# Minibinder designs against a predicted nucleotidyltransferase from Bacillales

Target sequence: MLSNDIKEQLIEKLKQQVNPDFIILFGSFAKGTVHEESDVDLAYFSDKQLSSYDQFILAGELALICGREVDVVNIREIDTVFTMQIFEQGTPIYIQDEGEYIRQRMKAYSMYATLNEQRAPILEAIKKRGSVFDE

Starting binder sequence: SNEKANALFNDVMEGFFSGEASGDEIWDMFEELVEALEPNNYKRLLIELYRYMPEPLRPVFKEMFVYFVKKKLGGKYTDAQFEKLFAEVEAAQ

Structure prediction before any mutation:
């Protein structure tokens, strides 16, 4: 498990480098299935786009803090399926903007609902109901 | 009357399940819906929302609801009131 001191150092490094709206720990460390060789998996959400080289350097700096390899991704730059997996399996360790955190999760789940084969019966049921709130 | 709130609820649900509304549009419409409702309609909103929403999606809409109510009302709607509301909604399931 990551100590609170290490978590705080990871958060501070990410704040300095990418000023994220939120940071999520996912993978083995979030699931509690850590092995001696397990990587630390971090996702953040930021408007700041790093080059591939700068992303590689950031991962190296985070690894020095943890004493192990770190995989780090910006949620803006990955696909919806991977984003959903991160939100489902991950644990937020830093939230600067609570609204953005909720919004991004809702957006990912709305795209998942679009792929759901059961939506036709749900839409039909919605159209058949009367008013929800009193006049 | 609640004509605007009824229209917004329908728009949110149809937009969400049809895929024709973007996530940002759903977010904005849900905020407008919460803004249009007085607290005495929150139970009814949540009961109807949970009726159609698959169980894995309920937590995110619950969090959206809490976020927008706190944005609108601040501490005037307390954590104790949220707890009572959600307990009543679950009891109605």
């Amino acid at each position: 498990m990551l100590s609170n001191d290490i978590k705080e150092q990871l958060i501070e490094k990410l704040k300095q480098q990418v000023n994220p709206d939120f940071i999520i720990l996912f993978g083995s460390f979030a699931k509690g299935t850590v092995h001696e060789e397990s990587d630390v998996d971090l996702a953040y959400f930021s408007d700041k786009q790093l080059s591939s080289y700068d992303q590689f350097i950031l991962a190296g700096e985070l690894a020095l803090i943890c004493g192990r390899e770190v995989d780090v991704v910006n949620i803006r730059e990955i696909d919806t399926v991977f984003t959903m997996q991160i939100f489902e399996q991950g644990t937020p360790i830093y939230i600067q903007d609570e609204g953005e955190y909720i919004r991004q999760r809702m957006k990912a789940y709305s795209m998942y609902a679009t792929l759901n084969e059961q939506r036709a019966p749900i839409l039909e049921a919605i159209k058949k109901r009367g008013s929800v709130f009193d006049e | 009357s609640n004509e605007k709130a009824n229209a917004l609820f329908n728009d949110v649900m149809e937009g969400f399940f049809s895929g024709e509304a973007s996530g940002d549009e759903i977010w904005d419409m849900f905020e407008e819906l919460v803004e249009a409702l007085e607290p005495n309609n929150y139970k009814r909103l949540l009961i109807e929302l949970y009726r159609y929403m698959p169980e894995p999606l309920r937590p995110v809409f619950k969090e959206m609801f809490v976020y927008f109510v706190k944005k609108k009302l601040g501490g005037k709607y307390t954590d104790a009131q949220f707890e009572k509301l959600f307990a009543e909604v679950e009891a109605a399931q």

Binding was never measured, and every structure and outcome described here came from a computational prediction.

## Asn2 to Ser

Changing binder Asn2 to Ser left predicted binding about the same. In the first helix, Asn2 had rested against target Phe133 and Asp134 and hydrogen-bonded to the Asp134 backbone. Serine lost that bond but kept both neighbors and added Glu135, suggesting the bond was dispensable. The starting design remained the current lead.

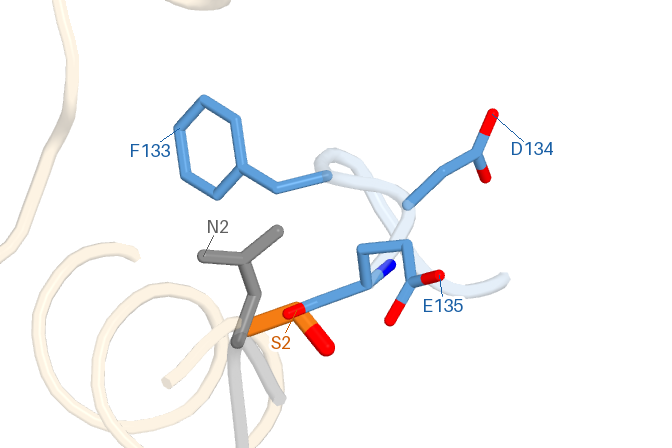
Binder Asn2 to Ser beside target Phe133, Asp134 and Glu135, with the old side chain gray, the new one orange and target residues blue. Here and below, any dashes link polar atoms that lie close in one sampled model; the description keeps to bonds found in a majority of the models.

## Asp24 to Arg

The change from Asp24 to Arg, in the binder's second helix, was strongly disfavored by the calculation. Aspartate had formed salt bridges with target Arg103 and Lys107, whereas the arginine design could not be placed reliably on the target. Reversing the charge probably turned attraction into repulsion, and Asp24 was kept.

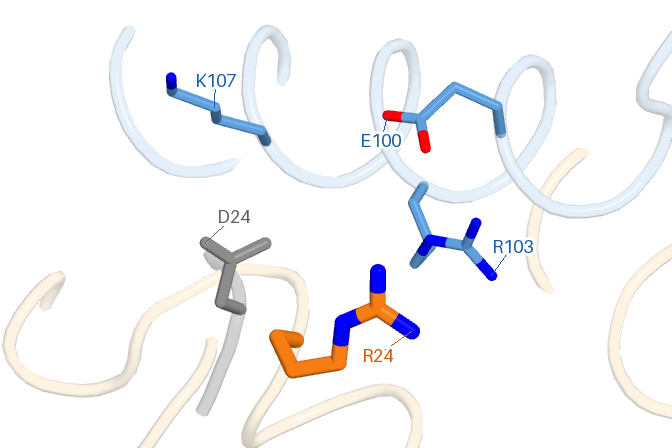
Binder Asp24 to Arg near target Glu100, Arg103 and Lys107.

## Glu14 to Asp

Shortening binder Glu14 to Asp made little difference to the prediction. This first-helix glutamate only grazed target Leu123, Ile126 and Lys127, and aspartate grazed just Leu123. With the charge preserved and so little contact at stake, there was apparently little to lose. The current lead stood.

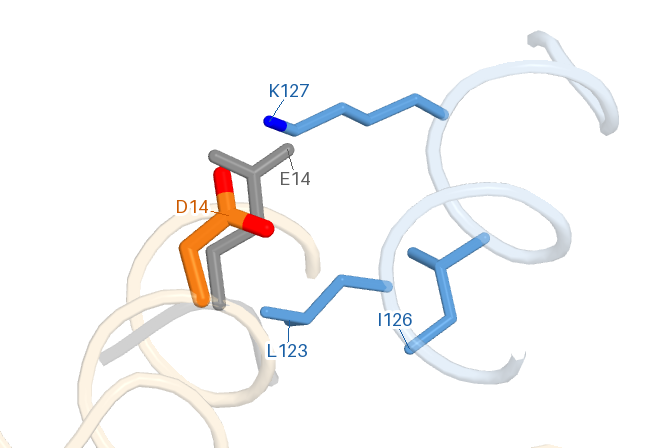
Binder Glu14 to Asp with target Leu123, Ile126 and Lys127.

## Asn6 to Leu

Binder Asn6 to Leu was neither favored nor disfavored. From the first helix, asparagine had touched target Ser131 and Phe133 and hydrogen-bonded to the backbone of Val132 and Phe133. Leucine, which is similar in size but nonpolar, lay against Ser131 and Val132 without those bonds. Its packing may have offset their loss. The change was not adopted.

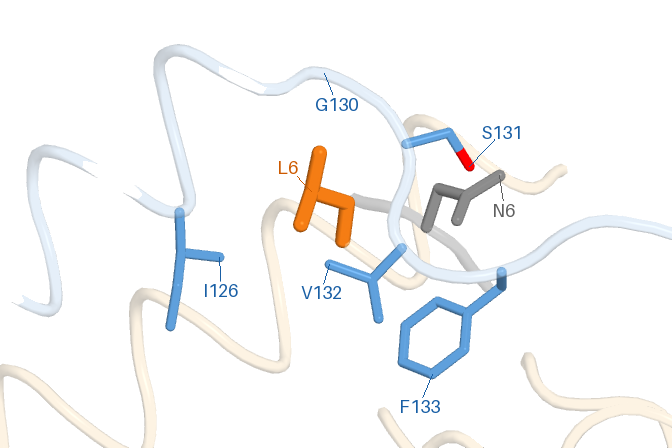
Binder Asn6 to Leu beside target Ser131, Val132 and Phe133.

## Asn10 to Gln

Predicted binding held steady when binder Asn10 became Gln. The first-helix asparagine had hydrogen-bonded to target Arg129, and the longer glutamine bonded to the Ile126 backbone instead. This looked like an even exchange of polar contacts, and Asn10 stayed.

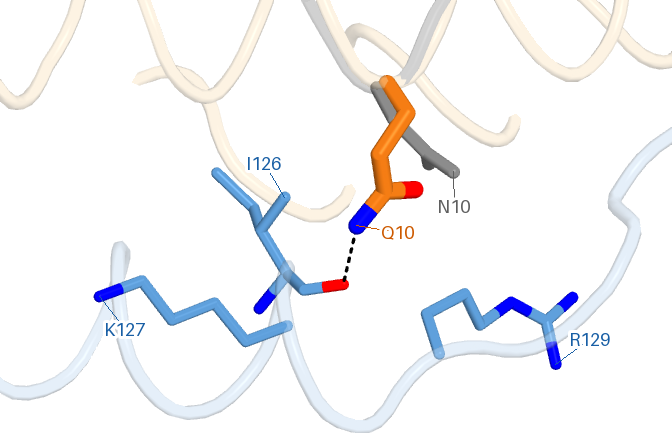
Binder Asn10 to Gln near target Ile126, Lys127 and Arg129.

## Met64 to Glu

Replacing binder Met64 with Glu was predicted to diminish binding severely. The methionine, in the fourth helix, had nestled against target Ile102 and Met106. With glutamate, no dependable bound arrangement emerged, plausibly because burying a charge against nonpolar side chains is costly. The current lead retained Met64.

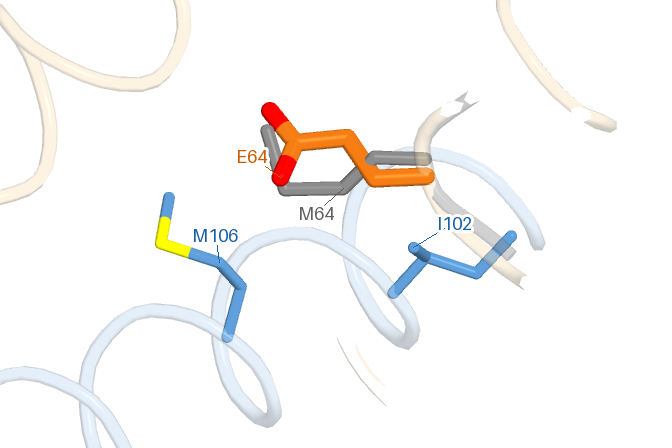
Binder Met64 to Glu facing target Ile102 and Met106.

## Leu33 to Asn

The calculation heavily disfavored binder Leu33 to Asn, and the change was dropped. This second-helix leucine had only brushed target Phe133, and asparagine made no consistent target contact. Elsewhere, binder Phe16 moved from target Ser110 and Ala113 to Met106, and binder Phe17 lost target Ile126. Leu33 may therefore have supported the binder's own hydrophobic core, holding the interface helices in position.

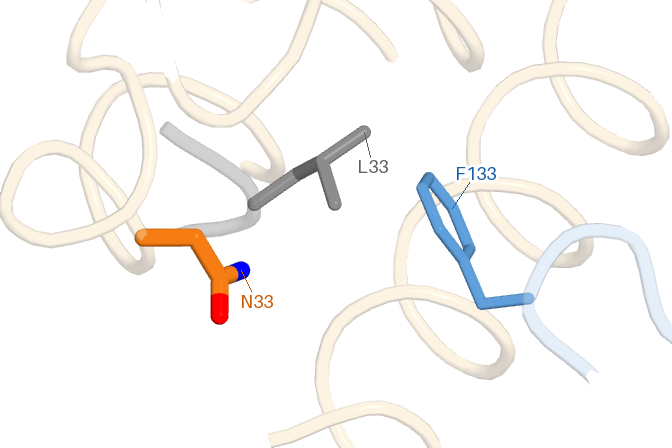
Binder Leu33 to Asn with target Phe133.

## Val60 to Ile

Binder Val60 to Ile was predicted to boost binding. Both side chains sat in the fourth helix against target Arg105, Met106 and Tyr109, so no new partner accounted for the gain. Isoleucine's additional carbon may have filled the same largely hydrophobic space more snugly. This design became the current lead.

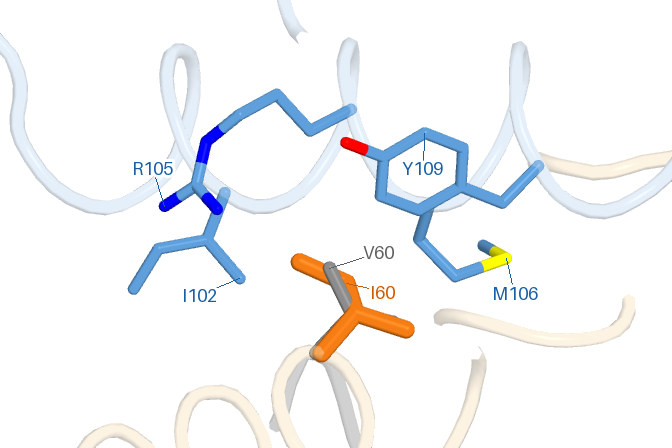
Binder Val60 to Ile among target Ile102, Arg105, Met106 and Tyr109.

## Phe16 to Leu

The calculation favored changing binder Phe16, in the first helix, to Leu. Leucine kept the ring's contacts with target Ser110 and Ala113. Around it, binder Pro54 came onto target Tyr112 and Ala113, and binder Glu14 onto target Leu123, while some packing on target Ile126 and Leu123 was lost. A less bulky hydrophobic side chain may have let the binder settle more closely here. The design, carrying both Ile60 and Leu16, took over as the current lead.

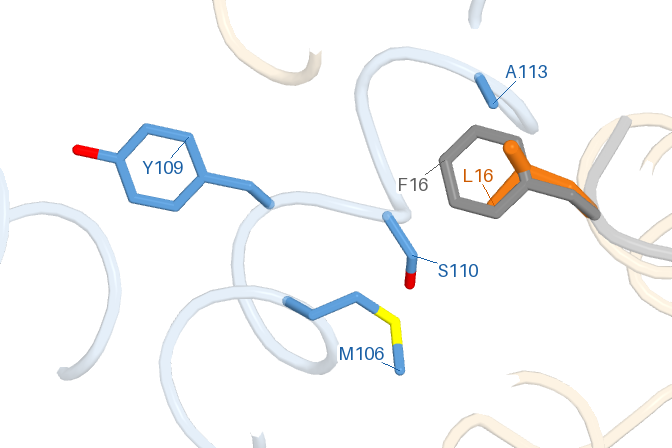
Binder Phe16 to Leu with target Met106, Tyr109, Ser110 and Ala113.

## Ile26 to Asp

A large drop in predicted binding followed the change from binder Ile26 to Asp. The second-helix isoleucine had leaned on target Met106, while aspartate only skimmed Ser110. Neighboring binder Trp27 also lost its contact with Met106. A short, charged side chain probably disrupted the hydrophobic cluster around that methionine, and Ile26 was kept.

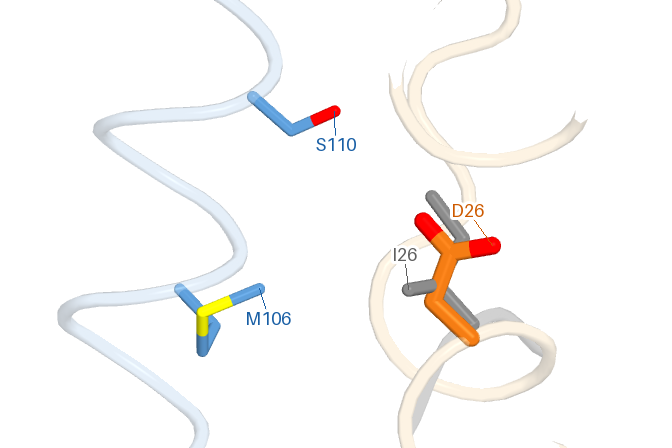
Binder Ile26 to Asp near target Met106 and Ser110.

## Phe17 to Tyr

Binder Phe17 to Tyr had no appreciable effect on predicted binding. Both rings reached from the first helix to target Ala113, Arg119, Ile122 and Leu123, and the backbone hydrogen bond with Arg119 persisted. The added hydroxyl seemed to fit without contributing anything, so the current lead was unchanged.

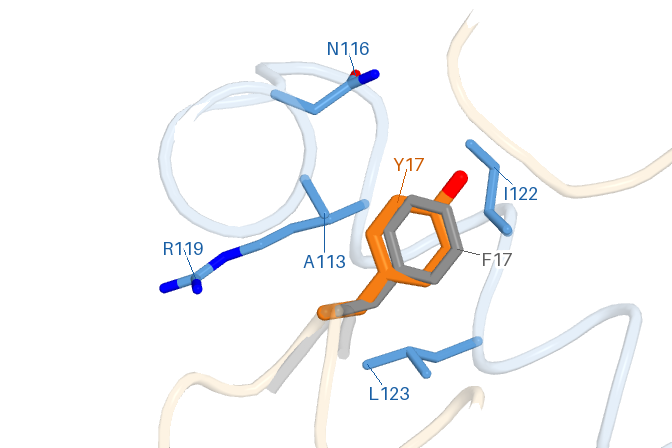
Binder Phe17 to Tyr among target Ala113, Arg119, Ile122 and Leu123.

## Glu14 to Tyr

The calculation was largely indifferent to binder Glu14 to Tyr. In the current lead, glutamate lay against target Leu123, and tyrosine did the same without finding further partners. Together with the aspartate result, this suggested a peripheral position where neither charge nor size mattered much. Glu14 stayed.

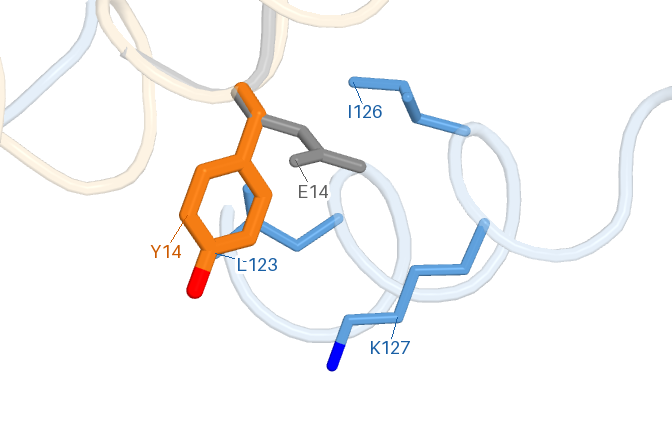
Binder Glu14 to Tyr beside target Leu123, Ile126 and Lys127.

## Asn10 to Gln, with Ile60 and Leu16

Repeated on the current lead, binder Asn10 to Gln again left predicted binding essentially level. Here asparagine only brushed target Ile126, and glutamine brushed Ile126 and Lys127. Neither made the hydrogen bond seen earlier, implying that the interface depended little on this position. The change was set aside.

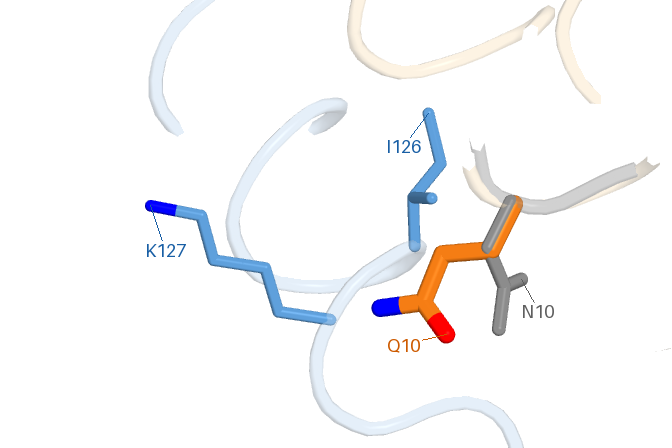
Binder Asn10 to Gln with target Ile126 and Lys127.

## Asn6 to Trp

Enlarging binder Asn6 to Trp was predicted to diminish binding. The ring spread over target Ile126 and the loop from Arg129 to Phe133, but asparagine's hydrogen bonds to the loop backbone disappeared. Binder Phe9 also left target Val132, and binder Phe17 left target Ala113. Since leucine had been tolerated without those bonds, bulk was the likelier problem. Asn6 was retained.

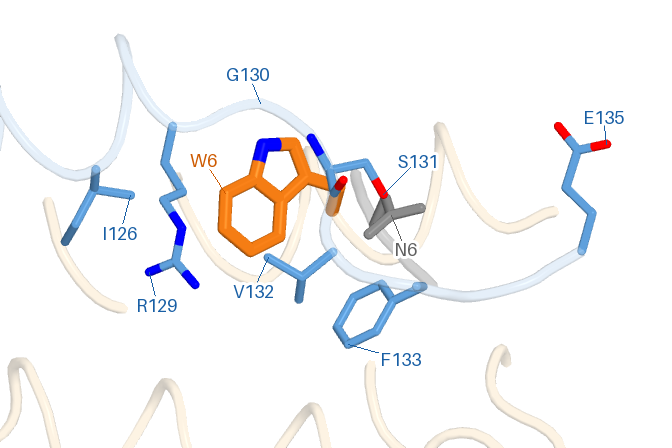
Binder Asn6 to Trp against target Ile126, Arg129, Ser131, Val132 and Phe133.

## Asn6 to Gln

Binder Asn6 to Gln was disfavored by the calculation and was not kept. Glutamine preserved the hydrogen bond to the target Val132 backbone and touched Gly130 and Ser131, but lost Phe133. Binder Phe9 and Arg44 both came off target Val132. Across the leucine, tryptophan and glutamine designs, the pattern suggested that side chains longer than asparagine disturbed the fit of this target loop.

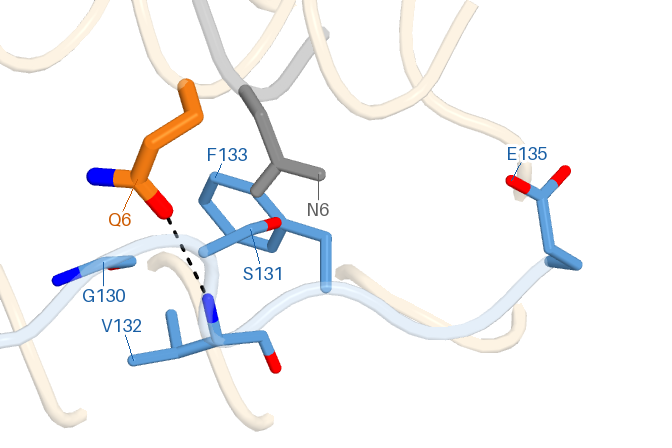
Binder Asn6 to Gln beside target Gly130, Ser131, Val132 and Phe133.

## Phe17 to Gln

Predicted binding fell when binder Phe17 was changed to Gln. Glutamine still touched target Arg119, Ile122 and Leu123 and hydrogen-bonded to the backbone of Arg119 and Leu123. However, it no longer reached Ala113, and binder Pro54 lost target Tyr112 and Ala113. Given that tyrosine had been tolerated, a broad ring probably suited this surface better than a slender polar chain. The current lead kept Phe17.

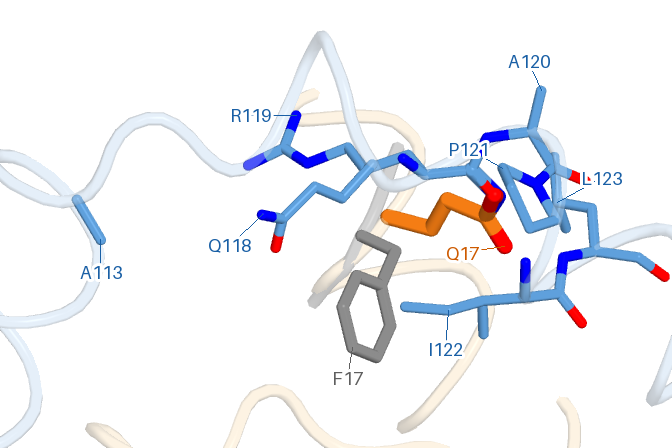
Binder Phe17 to Gln among target Ala113, Arg119, Ile122 and Leu123.

## Glu63 to Gln

Changing binder Glu63 to Gln was predicted to diminish binding sharply. Both side chains touched target Ile102 from the fourth helix, but glutamate's salt bridge with target Arg105 became an ordinary hydrogen bond. Binder Phe17 and Pro54 also lost target Ala113. Because glutamate and glutamine are nearly identical in shape, the missing charge was the likely cause. Glu63 remained.

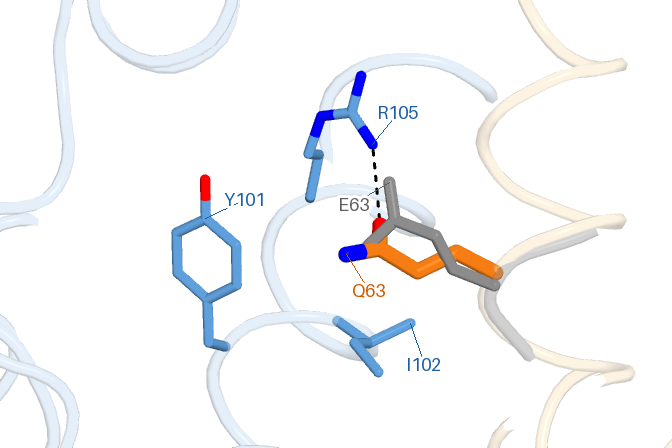
Binder Glu63 to Gln with target Tyr101, Ile102 and Arg105.

## Ala5 to Lys

Binder Ala5 to Lys was strongly disfavored and was discarded. Both residues touched target Phe133 from the first helix, so the direct contact did not explain the result. Binder Asn2 switched its hydrogen bond from the target Asp134 backbone to that of Phe133, and more distant packing on target Tyr112 and Ala113 was lost. A long, charged side chain may have crowded the Phe133 ring and shifted the binder.

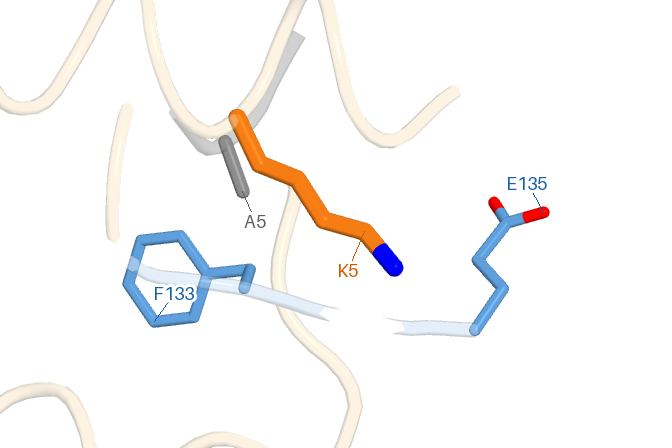
Binder Ala5 to Lys near target Phe133 and Glu135.

## Leu16 to Ala

Trimming binder Leu16 to Ala was predicted to diminish binding greatly. Alanine lost target Ser110 and Ala113 and only grazed Thr114, while binder Phe17 lost target Ala113 and binder Tyr52 lost target Ile122. The methyl group probably left a gap, making leucine a better size than either alanine or phenylalanine. The current lead kept Leu16.

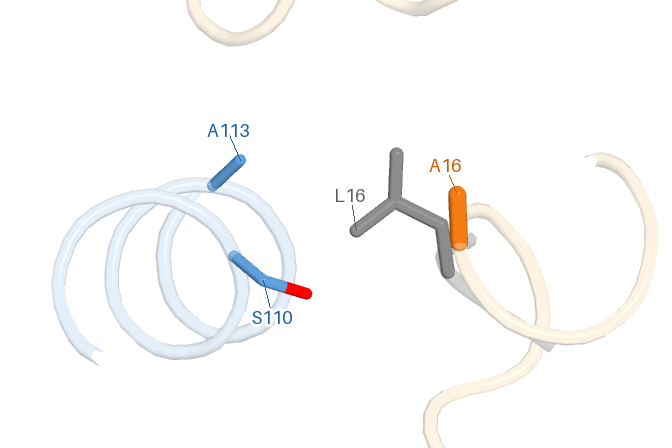
Binder Leu16 to Ala facing target Ser110 and Ala113.

## The resulting design

The best design overall carried Val60 to Ile and Phe16 to Leu. The calculation strongly favored it over the starting binder and predicted its interface with confidence.

Final binder sequence: SNEKANALFNDVMEGLFSGEASGDEIWDMFEELVEALEPNNYKRLLIELYRYMPEPLRPIFKEMFVYFVKKKLGGKYTDAQFEKLFAEVEAAQ

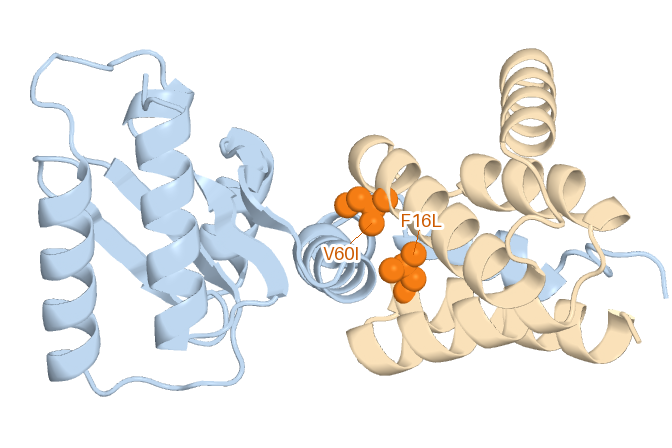
The whole final complex, with the target pale blue, the binder pale orange and the changed side chains, binder Leu16 and Ile60, as orange spheres.

## What the predictions favored against this target

The predictions favored close hydrophobic packing around target Ile102, Met106 and Tyr109, supplied by binder Ile26, Trp27, Leu57, Ile60, Phe61, Met64 and Tyr67. Isoleucine was preferred to valine at binder position 60, and acids were strongly disfavored at 26 and 64. Negative charge belonged beside this patch, where binder Asp24 paired with target Arg103 and Lys107, and binder Glu63 with target Arg105.

Further along the target, the calculation preferred a medium-sized hydrophobic residue at binder position 16, against target Ser110 and Ala113. At 17 it favored an aromatic ring, against target Ala113, Arg119, Ile122 and Leu123.

Target Val132 and Phe133 were cradled by binder Ala5, Asn6, Phe9, Leu37 and the third helix. Compact side chains were favored at binder positions 5 and 6, while positions 2, 10 and 14 tolerated the changes tried without gaining from them. The predictions argued against crowding this target loop, giving up the salt bridges, leaving a gap at binder position 16, or making binder Leu33 polar, even though it hardly met the target.